# Fitting a minibinder to superoxide dismutase

How do you grip a surface that is both greasy and polar? This site on superoxide dismutase mixes aromatic rings with histidines, asparagines and charged side chains. A binder has to cover the rings while offering new partners to any polar groups it cuts off from water.

The target sequence: MAQVHEQKAAAGSQTKHTLPELPYDFGALEPYIDTQTMQIHHGKHHQAYVTNLNNALNKHPELLNKSLEDLLRGISSIPEDIRTAVRNHGGGHHNHSLFWTIMAPAGKGGGGEPTGALVDAIKRTFGDFAKFKEQLSAAATSQFGSGWAWLTVSNGKLEIAGRPNQDSSLMENKTPILGLDVWEHAYYLKYQNRRPDYATAWWNVVNWREVGRRYDAAK

The starting design, a helical minibinder of 68 residues: DEVQELINSGFPPAEKQQLEIILSNKGNGEFFEWEVEDFALTVRFHAASYSPEERARREAIIAALRAL

In silico complex, binder last:
């Protein structure tokens, strides 16, 4: 008789998605992103996306073997009864997993300017780094309501785009390498309605080494 | 269903999507209440951008969500 297989029997088996640990302490991005925001944003908001994504996928266990990126790139092939949940909560999980990694404490990996091949790509696409910053900041501040401003790679080319809510660029086969979360929960406790001040402050914590690594992998 | 009918009643697609994300957290205790209040605050901060009808619609959905 075939034994009913326990999905959790083997250590390290990926049967559901998990909340990644922050690569730094909750207070490490002060004074640009406050400690309380980091605690809530990671521990509550990101965790809820993970929980809701897993609940959706449990209705179709065959999908538990797919990576998060494969789920999002293949969103049109996701069963209709969970497609919206996977779009929203899978997008949220992916966006925030990236977000934590492309930030670092100011002066300890955070801030400054890009290095490596990304520098030339920015110059070719946007003219220079200052113009690039201006365009990404404008995408962030002009995003009405909740969403993200993204830098993406597609066919070796950089593009800036704002996206509503948690919609992932992966659903359009574009690879995000840098993003700024402009949902109110990302900045409200410190910045209230001053999204431009939040966007300005965020540049001090961008981890250009990680963004560059993501660009090299995606190009 | 009453909340879903309100969501379907005339929100722009991006706001409808946000409201559906919030509704997905129904039953998630205090976190659900936090997300409802975050939306209410967003509506308050952007109040000058709404017509009277648009404001009333957003007040109605907020009241309905708070009742859950």
């Amino acid at each position: 008789m075939a034994q009913v297989h326990e999905q959790k029997a083997a250590a390290g088996s990926q049967t559901k998605h998990t909340l990644p640990e922050l690569p730094y302490d909750f207070g490490a991005l002060e004074p640009y992103i406050d400690t309380q925001t980091m605690q809530i944003h990671h521990g509550k908001h990101h965790q809820a996306y993970v929980t809701n994504l897993n609940n959706a996928l449990n209705k179709h266990p065959e999908l538990l073997n797919k990576s998060l990126e494969d789920l999002l790139r293949g969103i049109s092939s996701i069963p209709e009864d969970i497609r919206t949940a996977v779009r929203n909560h899978g997008g949220g999980h992916h966006n925030h997993s990236l977000f934590w990694t492309i930030m670092a404490p100011a002066g300890k990996g955070g801030g400054g300017e890009p290095t490596g091949a990304l520098v030339d790509a920015i110059k070719r696409t946007f003219g220079d780094f200052a113009k690039f910053k201006e365009q990404l900041s404008a995408a962030a501040t002009s995003q009405f309501g909740s969403g993200w401003a993204w830098l993406t790679v597609s066919n070796g080319k950089l593009e800036i785009a704002g996206r509503p809510n948690q919609d992932s660029s992966l659903m359009e086969n574009k690879t995000p390498i840098l993003g700024l979360d402009v949902w109110e929960h990302a900045y409200y406790l410190k910045y209230q309605n001053r999204r431009p001040d939040y966007a300005t402050a965020w540049w001090n914590v961008v981890n250009w080494r990680e963004v560059g690594r993501r660009y090299d992998a995606a190009k | 269903d009453e909340v879903q009918e309100l969501i379907n009643s005339g929100f722009p697609p991006a706001e409808k999507q946000q409201l559906e994300i919030i509704l997905s957290n129904k039953g998630n205790g205090e976190f659900f209440e936090w997300e409802v209040e975050d939306f209410a605050l967003t509506v308050r901060f952007h109040a000058a951008s709404y017509s009277p009808e648009e404001r009333a619609r957003r007040e109605a959905i907020i009241a309905a969500l708070r009742a859950l």

Every structure and binding effect here is a computational prediction, with no experimental measurement behind it. Each candidate mutates the binder and is compared with the best design so far, from which it is made.

## 1. Ile21Arg

Ile21, in the binder's second helix, rests against the target's Asn88 and Trp183. The Ile21Arg form is predicted to grip the target far less tightly. No reliable bound arrangement emerges, so there are no new contacts to inspect. A plausible explanation is that a charged group is costly to bury where a hydrocarbon used to sit. Ile21 stays.

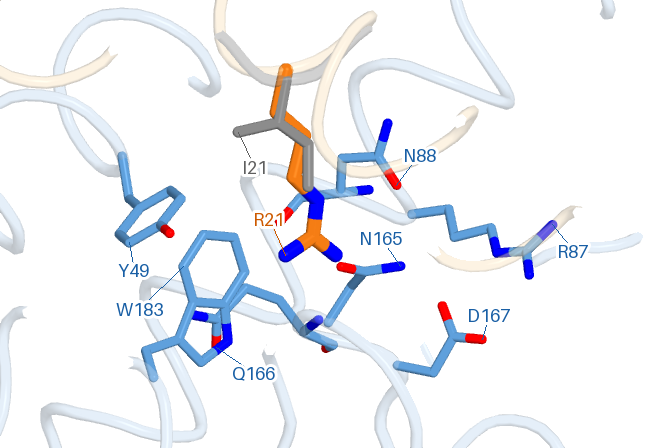
Ile21Arg overlaid on the earlier pose, with the old side chain in gray, the new one in orange, and target residues including Asn88 and Trp183 in blue. Only one of the repeated predictions is pictured each time, with dashes for its possible hydrogen bonds; the discussion ignores those that don't recur across predictions.

## 2. Ile61Leu

Ile61 sits in the binder's fourth helix and makes no lasting contact with the target. Think of Ile61Leu as a large upgrade to predicted binding.

Leucine makes no lasting contact either, but others appear: binder Ile21 meets target Tyr49, while binder His46 and Tyr50 meet target Gly145 and Phe144, respectively. Moving the side chain's branch point may adjust how the helices settle together, and so how they face the target. Leu61 is carried forward.

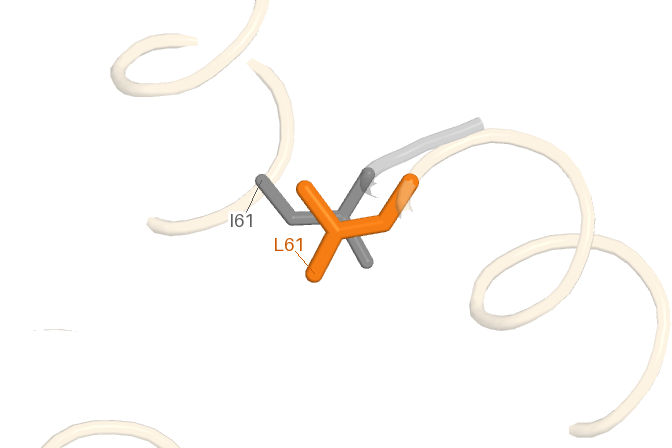
Ile61Leu, with no target residue near enough to show.

## 3. Glu20Lys

Glu20, in the second helix, only grazes the target's Thr84 and Asn88. Glu20Lys is expected to leave the binder far less able to bind. The variant cannot be placed on the target with confidence. Reversing the charge might disturb local electrostatics, but such faint contacts do not explain so large a loss. Glu20 stays.

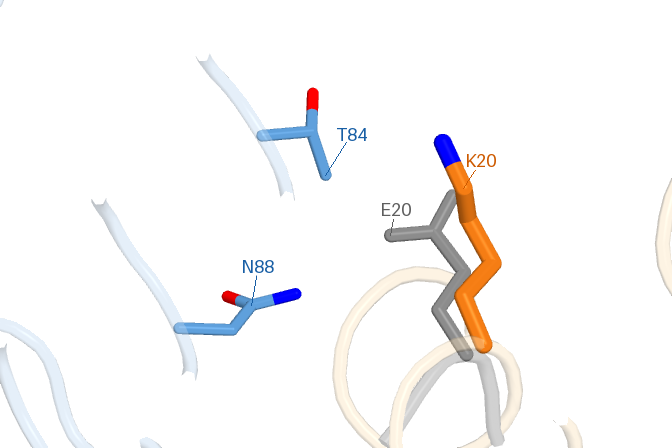
Glu20Lys overlaid on the earlier pose, beside target Thr84 and Asn88.

## 4. Asp38Lys

Asp38, in the third helix, leans on the target's His185. Here's the takeaway for Asp38Lys: predicted binding holds about steady. Lysine still touches His185, although binder His46 loses its contacts with target Gly145 and binder Ser49 leaves target Phe144. A negative charge at position 38 seems dispensable in this design, but with nothing gained, Asp38 remains.

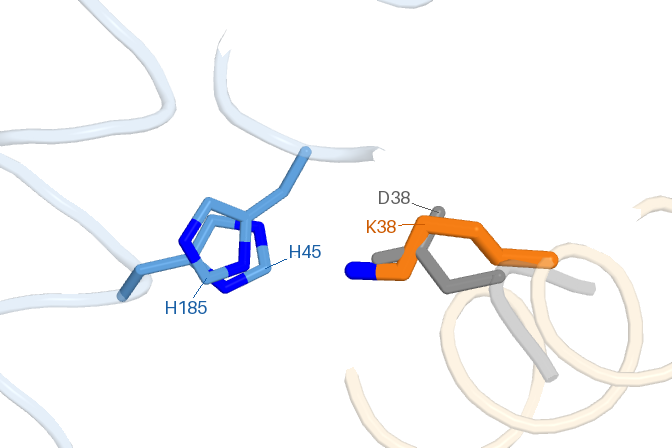
Asp38Lys beside target His45 and His185.

## 5. Phe45Arg

Phe45Arg alters a third-helix residue that lies against the target's Asn193. The binder's modelled grip is thereby tightened.

Arginine forms a salt bridge with target Glu184 and hydrogen bonds to target Tyr187 and the backbone of Asn193. A phenyl ring can make none of these bonds, which probably explains the gain. They appear to outweigh the cost of pressing against the target's Arg195, another positive charge. Arg45 joins Leu61 in the best design so far.

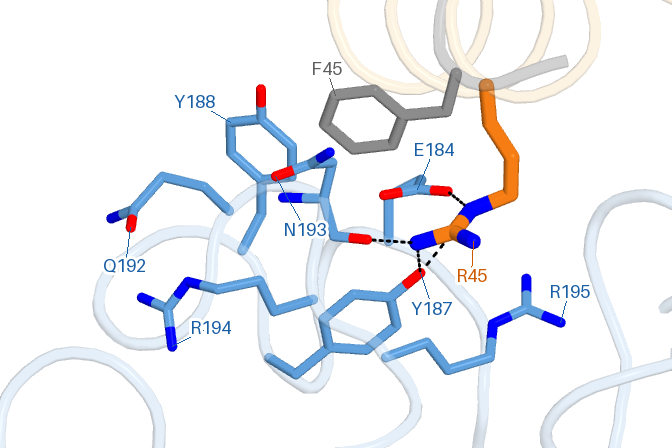
Phe45Arg among target Glu184, Tyr187, Asn193 and Arg195.

## 6. Arg45Glu

This candidate reverses the charge of binder Arg45, the partner of target Glu184, Tyr187 and Asn193. As a result of Arg45Glu, computed affinity decreases.

Glutamate hydrogen bonds to target Tyr188 and touches Asn193, and binder Thr42 gains a hydrogen bond to Glu184. The salt bridge is gone, however. Pairing with Glu184 seems to matter more than relieving repulsion from target Arg195, and Arg45 is kept.

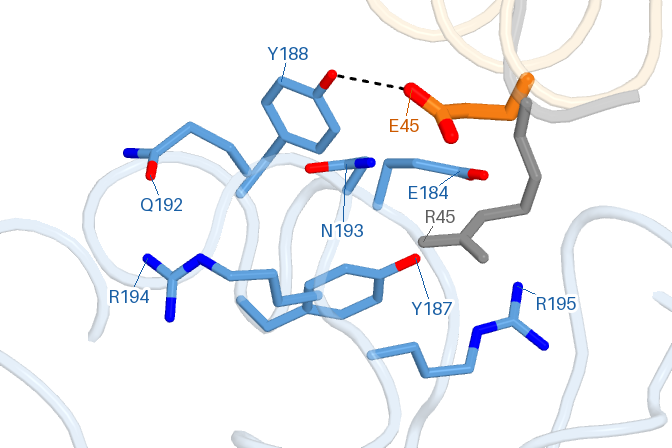
Arg45Glu among target Glu184, Tyr188, Asn193 and Arg195.

## 7. Gln17Met

From the second helix, Gln17 hydrogen bonds to the target's Asn88, Asn165 and Asp167. The Gln17Met form is predicted to hold the target much more weakly, and it has no dependable binding geometry. Methionine is similar in size but lacks the amide that both donates and accepts hydrogen bonds, so it probably removes an anchor that this pose relies on. Gln17 stays.

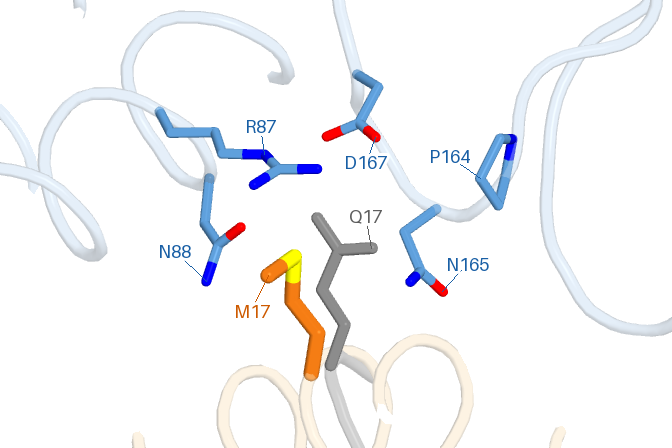
Gln17Met near target Asn88, Asn165 and Asp167.

## 8. Asp38Asn

In the best design so far, binder Asp38 just brushes target Glu184 and His185. Think of Asp38Asn as a downgrade to predicted binding.

Asparagine settles against Glu184 and hydrogen bonds to the His185 backbone, so the contacts do not explain the decline. Losing the negative charge is not an obvious answer either, since lysine is tolerated here in the design that precedes Arg45. Asp38 is retained.

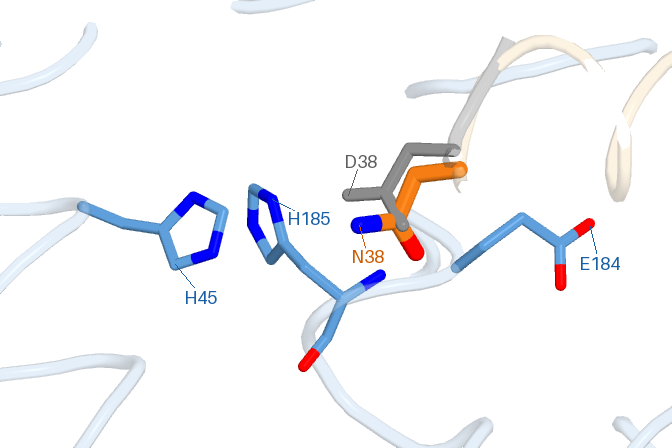
Asp38Asn beside target His45, Glu184 and His185.

## 9. Asn25Tyr, Thr42Lys and Tyr50Leu

Asn25, in the second helix, hydrogen bonds to target Asn52. Thr42, in the third, sits against target Gly145, and the binder's loop residue Tyr50 skims target Phe144. Together, Asn25Tyr, Thr42Lys and Tyr50Leu are expected to leave the binder far less able to bind.

No convincing complex results. A lost hydrogen bond or crowding by the larger residues at 25 and 42 could be responsible, but the effects cannot be separated. All three mutations are dropped.

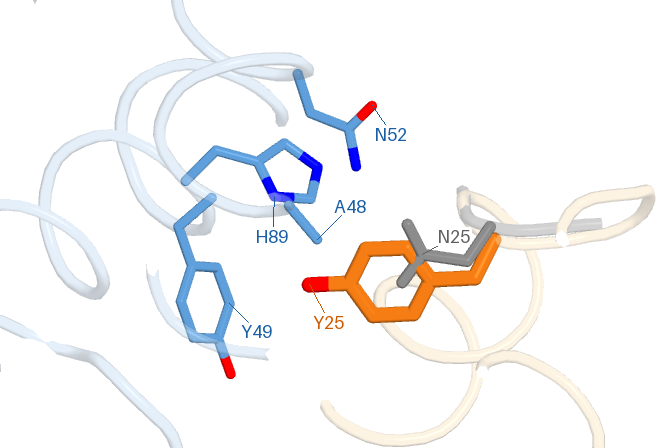
Asn25Tyr near target Ala48, Tyr49, Asn52 and His89.

## 10. Glu20Arg, Asp38Met and His46Arg

Binder Glu20 lightly touches target Thr84 and Asn88, as binder Asp38 does target Glu184 and His185. His46, in the third helix, contacts target Phe144 and hydrogen bonds to the Gly145 backbone. The takeaway for Glu20Arg, Asp38Met and His46Arg: modelled binding deteriorates.

None of the new side chains keeps a stable contact. The binder shifts, separating its Leu41 from target Glu184 and its Thr42 from target Gly145, and breaking the Arg45 salt bridge. That wider disruption likely explains the loss, though no single mutation can be blamed. None is kept.

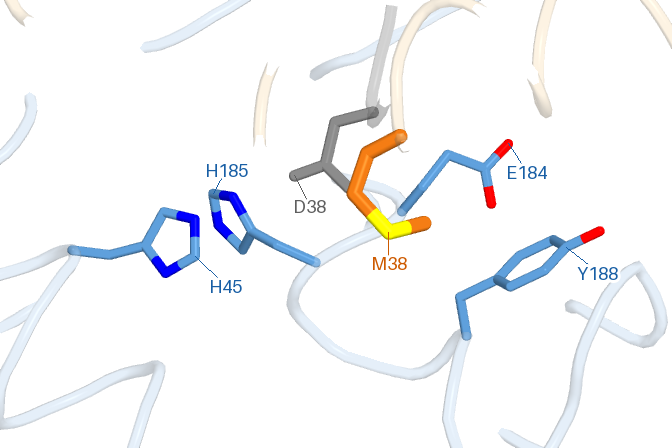
Asp38Met near target His45, Glu184, His185 and Tyr188.

## 11. Asn25Thr

Here binder Asn25, the hydrogen-bond partner of target Asn52, changes alone. With Asn25Thr, predicted affinity falls sharply.

Threonine hardly reaches Asn52, and binder Ile21 loses contact with target Trp183. New contacts from binder Trp34 to target His45 and from binder Asp38 to the target's His185 backbone do not compensate. Threonine is polar too, but probably too short to stand in for the amide. Asn25 stays.

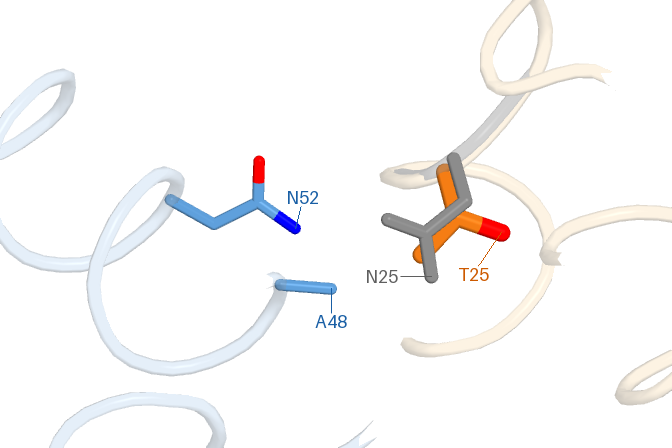
Asn25Thr beside target Ala48 and Asn52.

## 12. Ile21Tyr, Asn28Ser and Phe31Gln

Binder Ile21 rests on target Asn88 and Trp183, while Asn28, in a binder loop, has no regular partner. Phe31, in the third helix, lies across target Lys44, His45 and Ala48. The binder is altered by Ile21Tyr, Asn28Ser and Phe31Gln, and its predicted grip is thereby tightened.

Tyr21 keeps both of isoleucine's partners and adds target Asn165. The Ser28 backbone hydrogen bonds to target Asn52. Gln31 touches target Tyr49 and hydrogen bonds to target Asn52 and His89.

The whole binder also shifts. Its Ala14 and Glu15 now meet target Phe144, and its Gln17 meets target Pro164. In exchange, Ala14 gives up its backbone hydrogen bond to Asn165, and Gln17 its bonds to Asn88 and Asn165. Broader packing and new polar partners plausibly drive the gain, but the credit belongs to the set. All three mutations are carried forward.

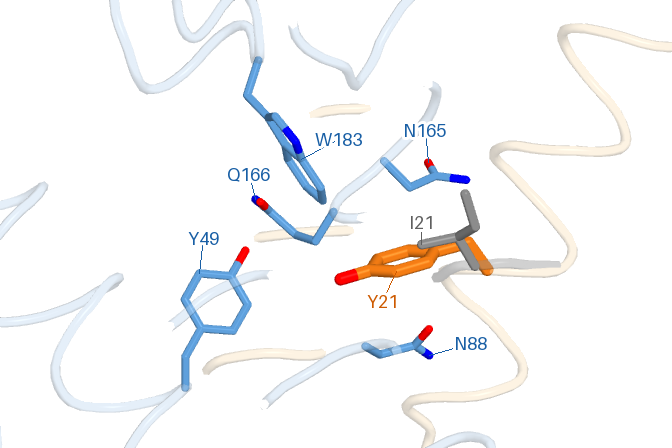
Ile21Tyr, with the old binder overlaid on the new pose, near target Asn88, Asn165 and Trp183.

## 13. His46Met

In the shifted pose, binder His46 still lies against target Phe144. The His46Met form is predicted to grip about as tightly. Methionine makes no persistent contact, perhaps at little cost because binder Ala14, Glu15 and Thr42 also cover Phe144. His46 stays.

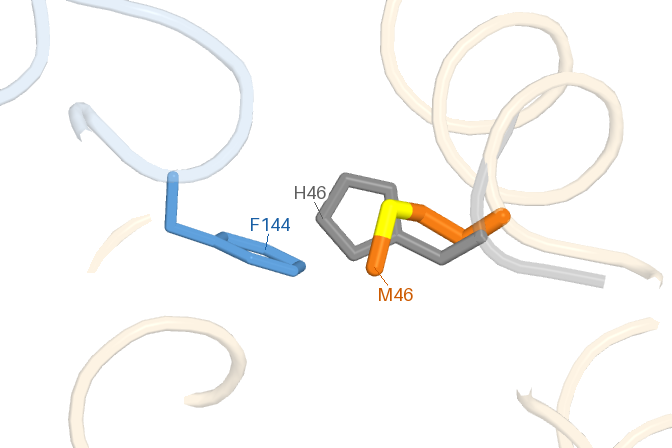
His46Met beside target Phe144.

## 14. Trp34Phe

Trp34, in the third helix, covers the target's Lys44 and His45. Think of Trp34Phe as a roughly neutral mutation for predicted binding. Phenylalanine reaches the same residues, suggesting that a smaller aromatic ring supplies enough surface. Trp34 remains in place.

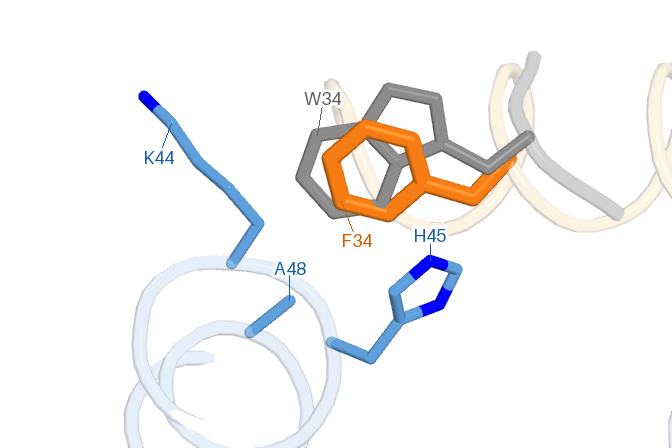
Trp34Phe beside target Lys44, His45 and Ala48.

## 15. Leu23Tyr

Leu23, in the second helix, has no consistent contact with the target. Leu23Tyr is expected to leave the binder about as able to bind. Tyrosine finds no partner either, so the position probably lies outside the working interface. Leu23 is kept.

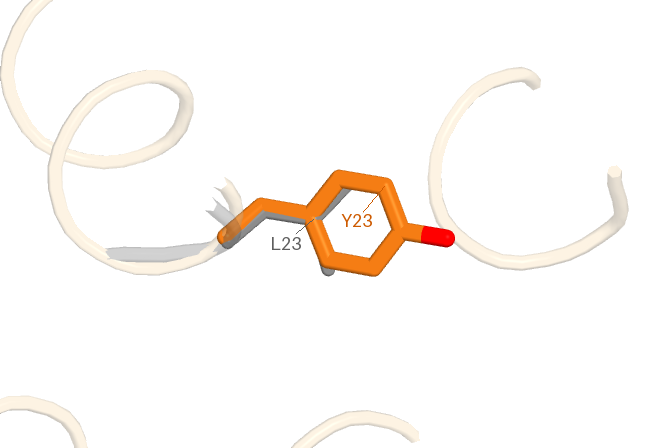
Leu23Tyr, with no target residue close enough to appear.

## 16. Gln17Met

Binder Gln17 now rests against target Pro164. With Gln17Met, computed affinity roughly holds, and methionine makes the same contact.

Compare candidate 7, where this mutation is very costly. There the amide makes several hydrogen bonds, whereas here it mainly provides packing, which methionine can apparently match. Binder Gln18 loses its hydrogen bond to target Ser146, with little net effect. Gln17 stays.

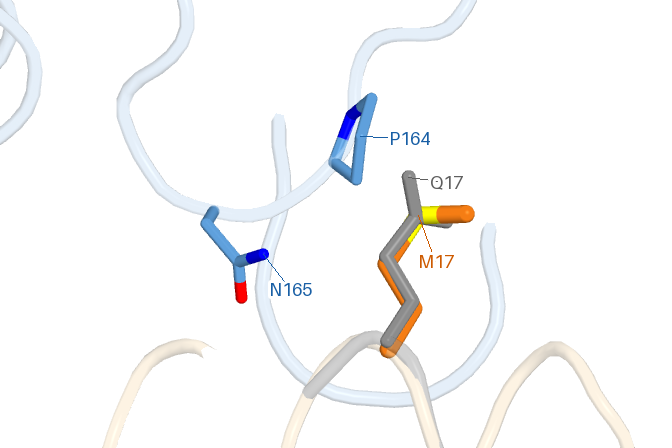
Gln17Met beside target Pro164 and Asn165.

## What this target wants

The best design overall is candidate 12, which carries Ile21Tyr, Asn28Ser, Phe31Gln, Phe45Arg and Ile61Leu. It is predicted to bind far better than the start, with a confidently modelled interface.

Its sequence: DEVQELINSGFPPAEKQQLEYILSNKGSGEQFEWEVEDFALTVRRHAASYSPEERARREALIAALRAL

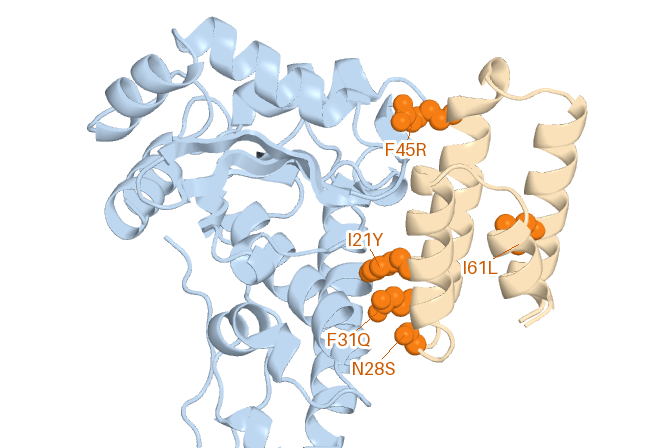
The final complex, with the target in pale blue, the binder in pale orange, and side chains that differ from the start as orange spheres.

The predictions favor an interface built on the binder's second and third helices. Position 21 suits an uncharged packing residue, isoleucine or tyrosine, against target Trp183. Position 25 favors asparagine, which hydrogen bonds to target Asn88 in the final pose. Gln31 and the Ser28 backbone engage target Asn52, though their benefit is seen only together with Tyr21.

Along the third helix, the predictions favor arginine at 45, paired with target Glu184 and Tyr187, and accept either tryptophan or phenylalanine at 34. Binder Asp38, Leu41 and Thr42 complete the contacts around target Glu184 and His185. Away from the interface, leucine is strongly preferred to isoleucine at 61.

They argue against arginine at 21, lysine at 20, threonine at 25, asparagine at 38 and glutamate at 45. At position 17, they favor keeping glutamine when it anchors a hydrogen-bond network, and tolerate methionine when the pose asks only for packing.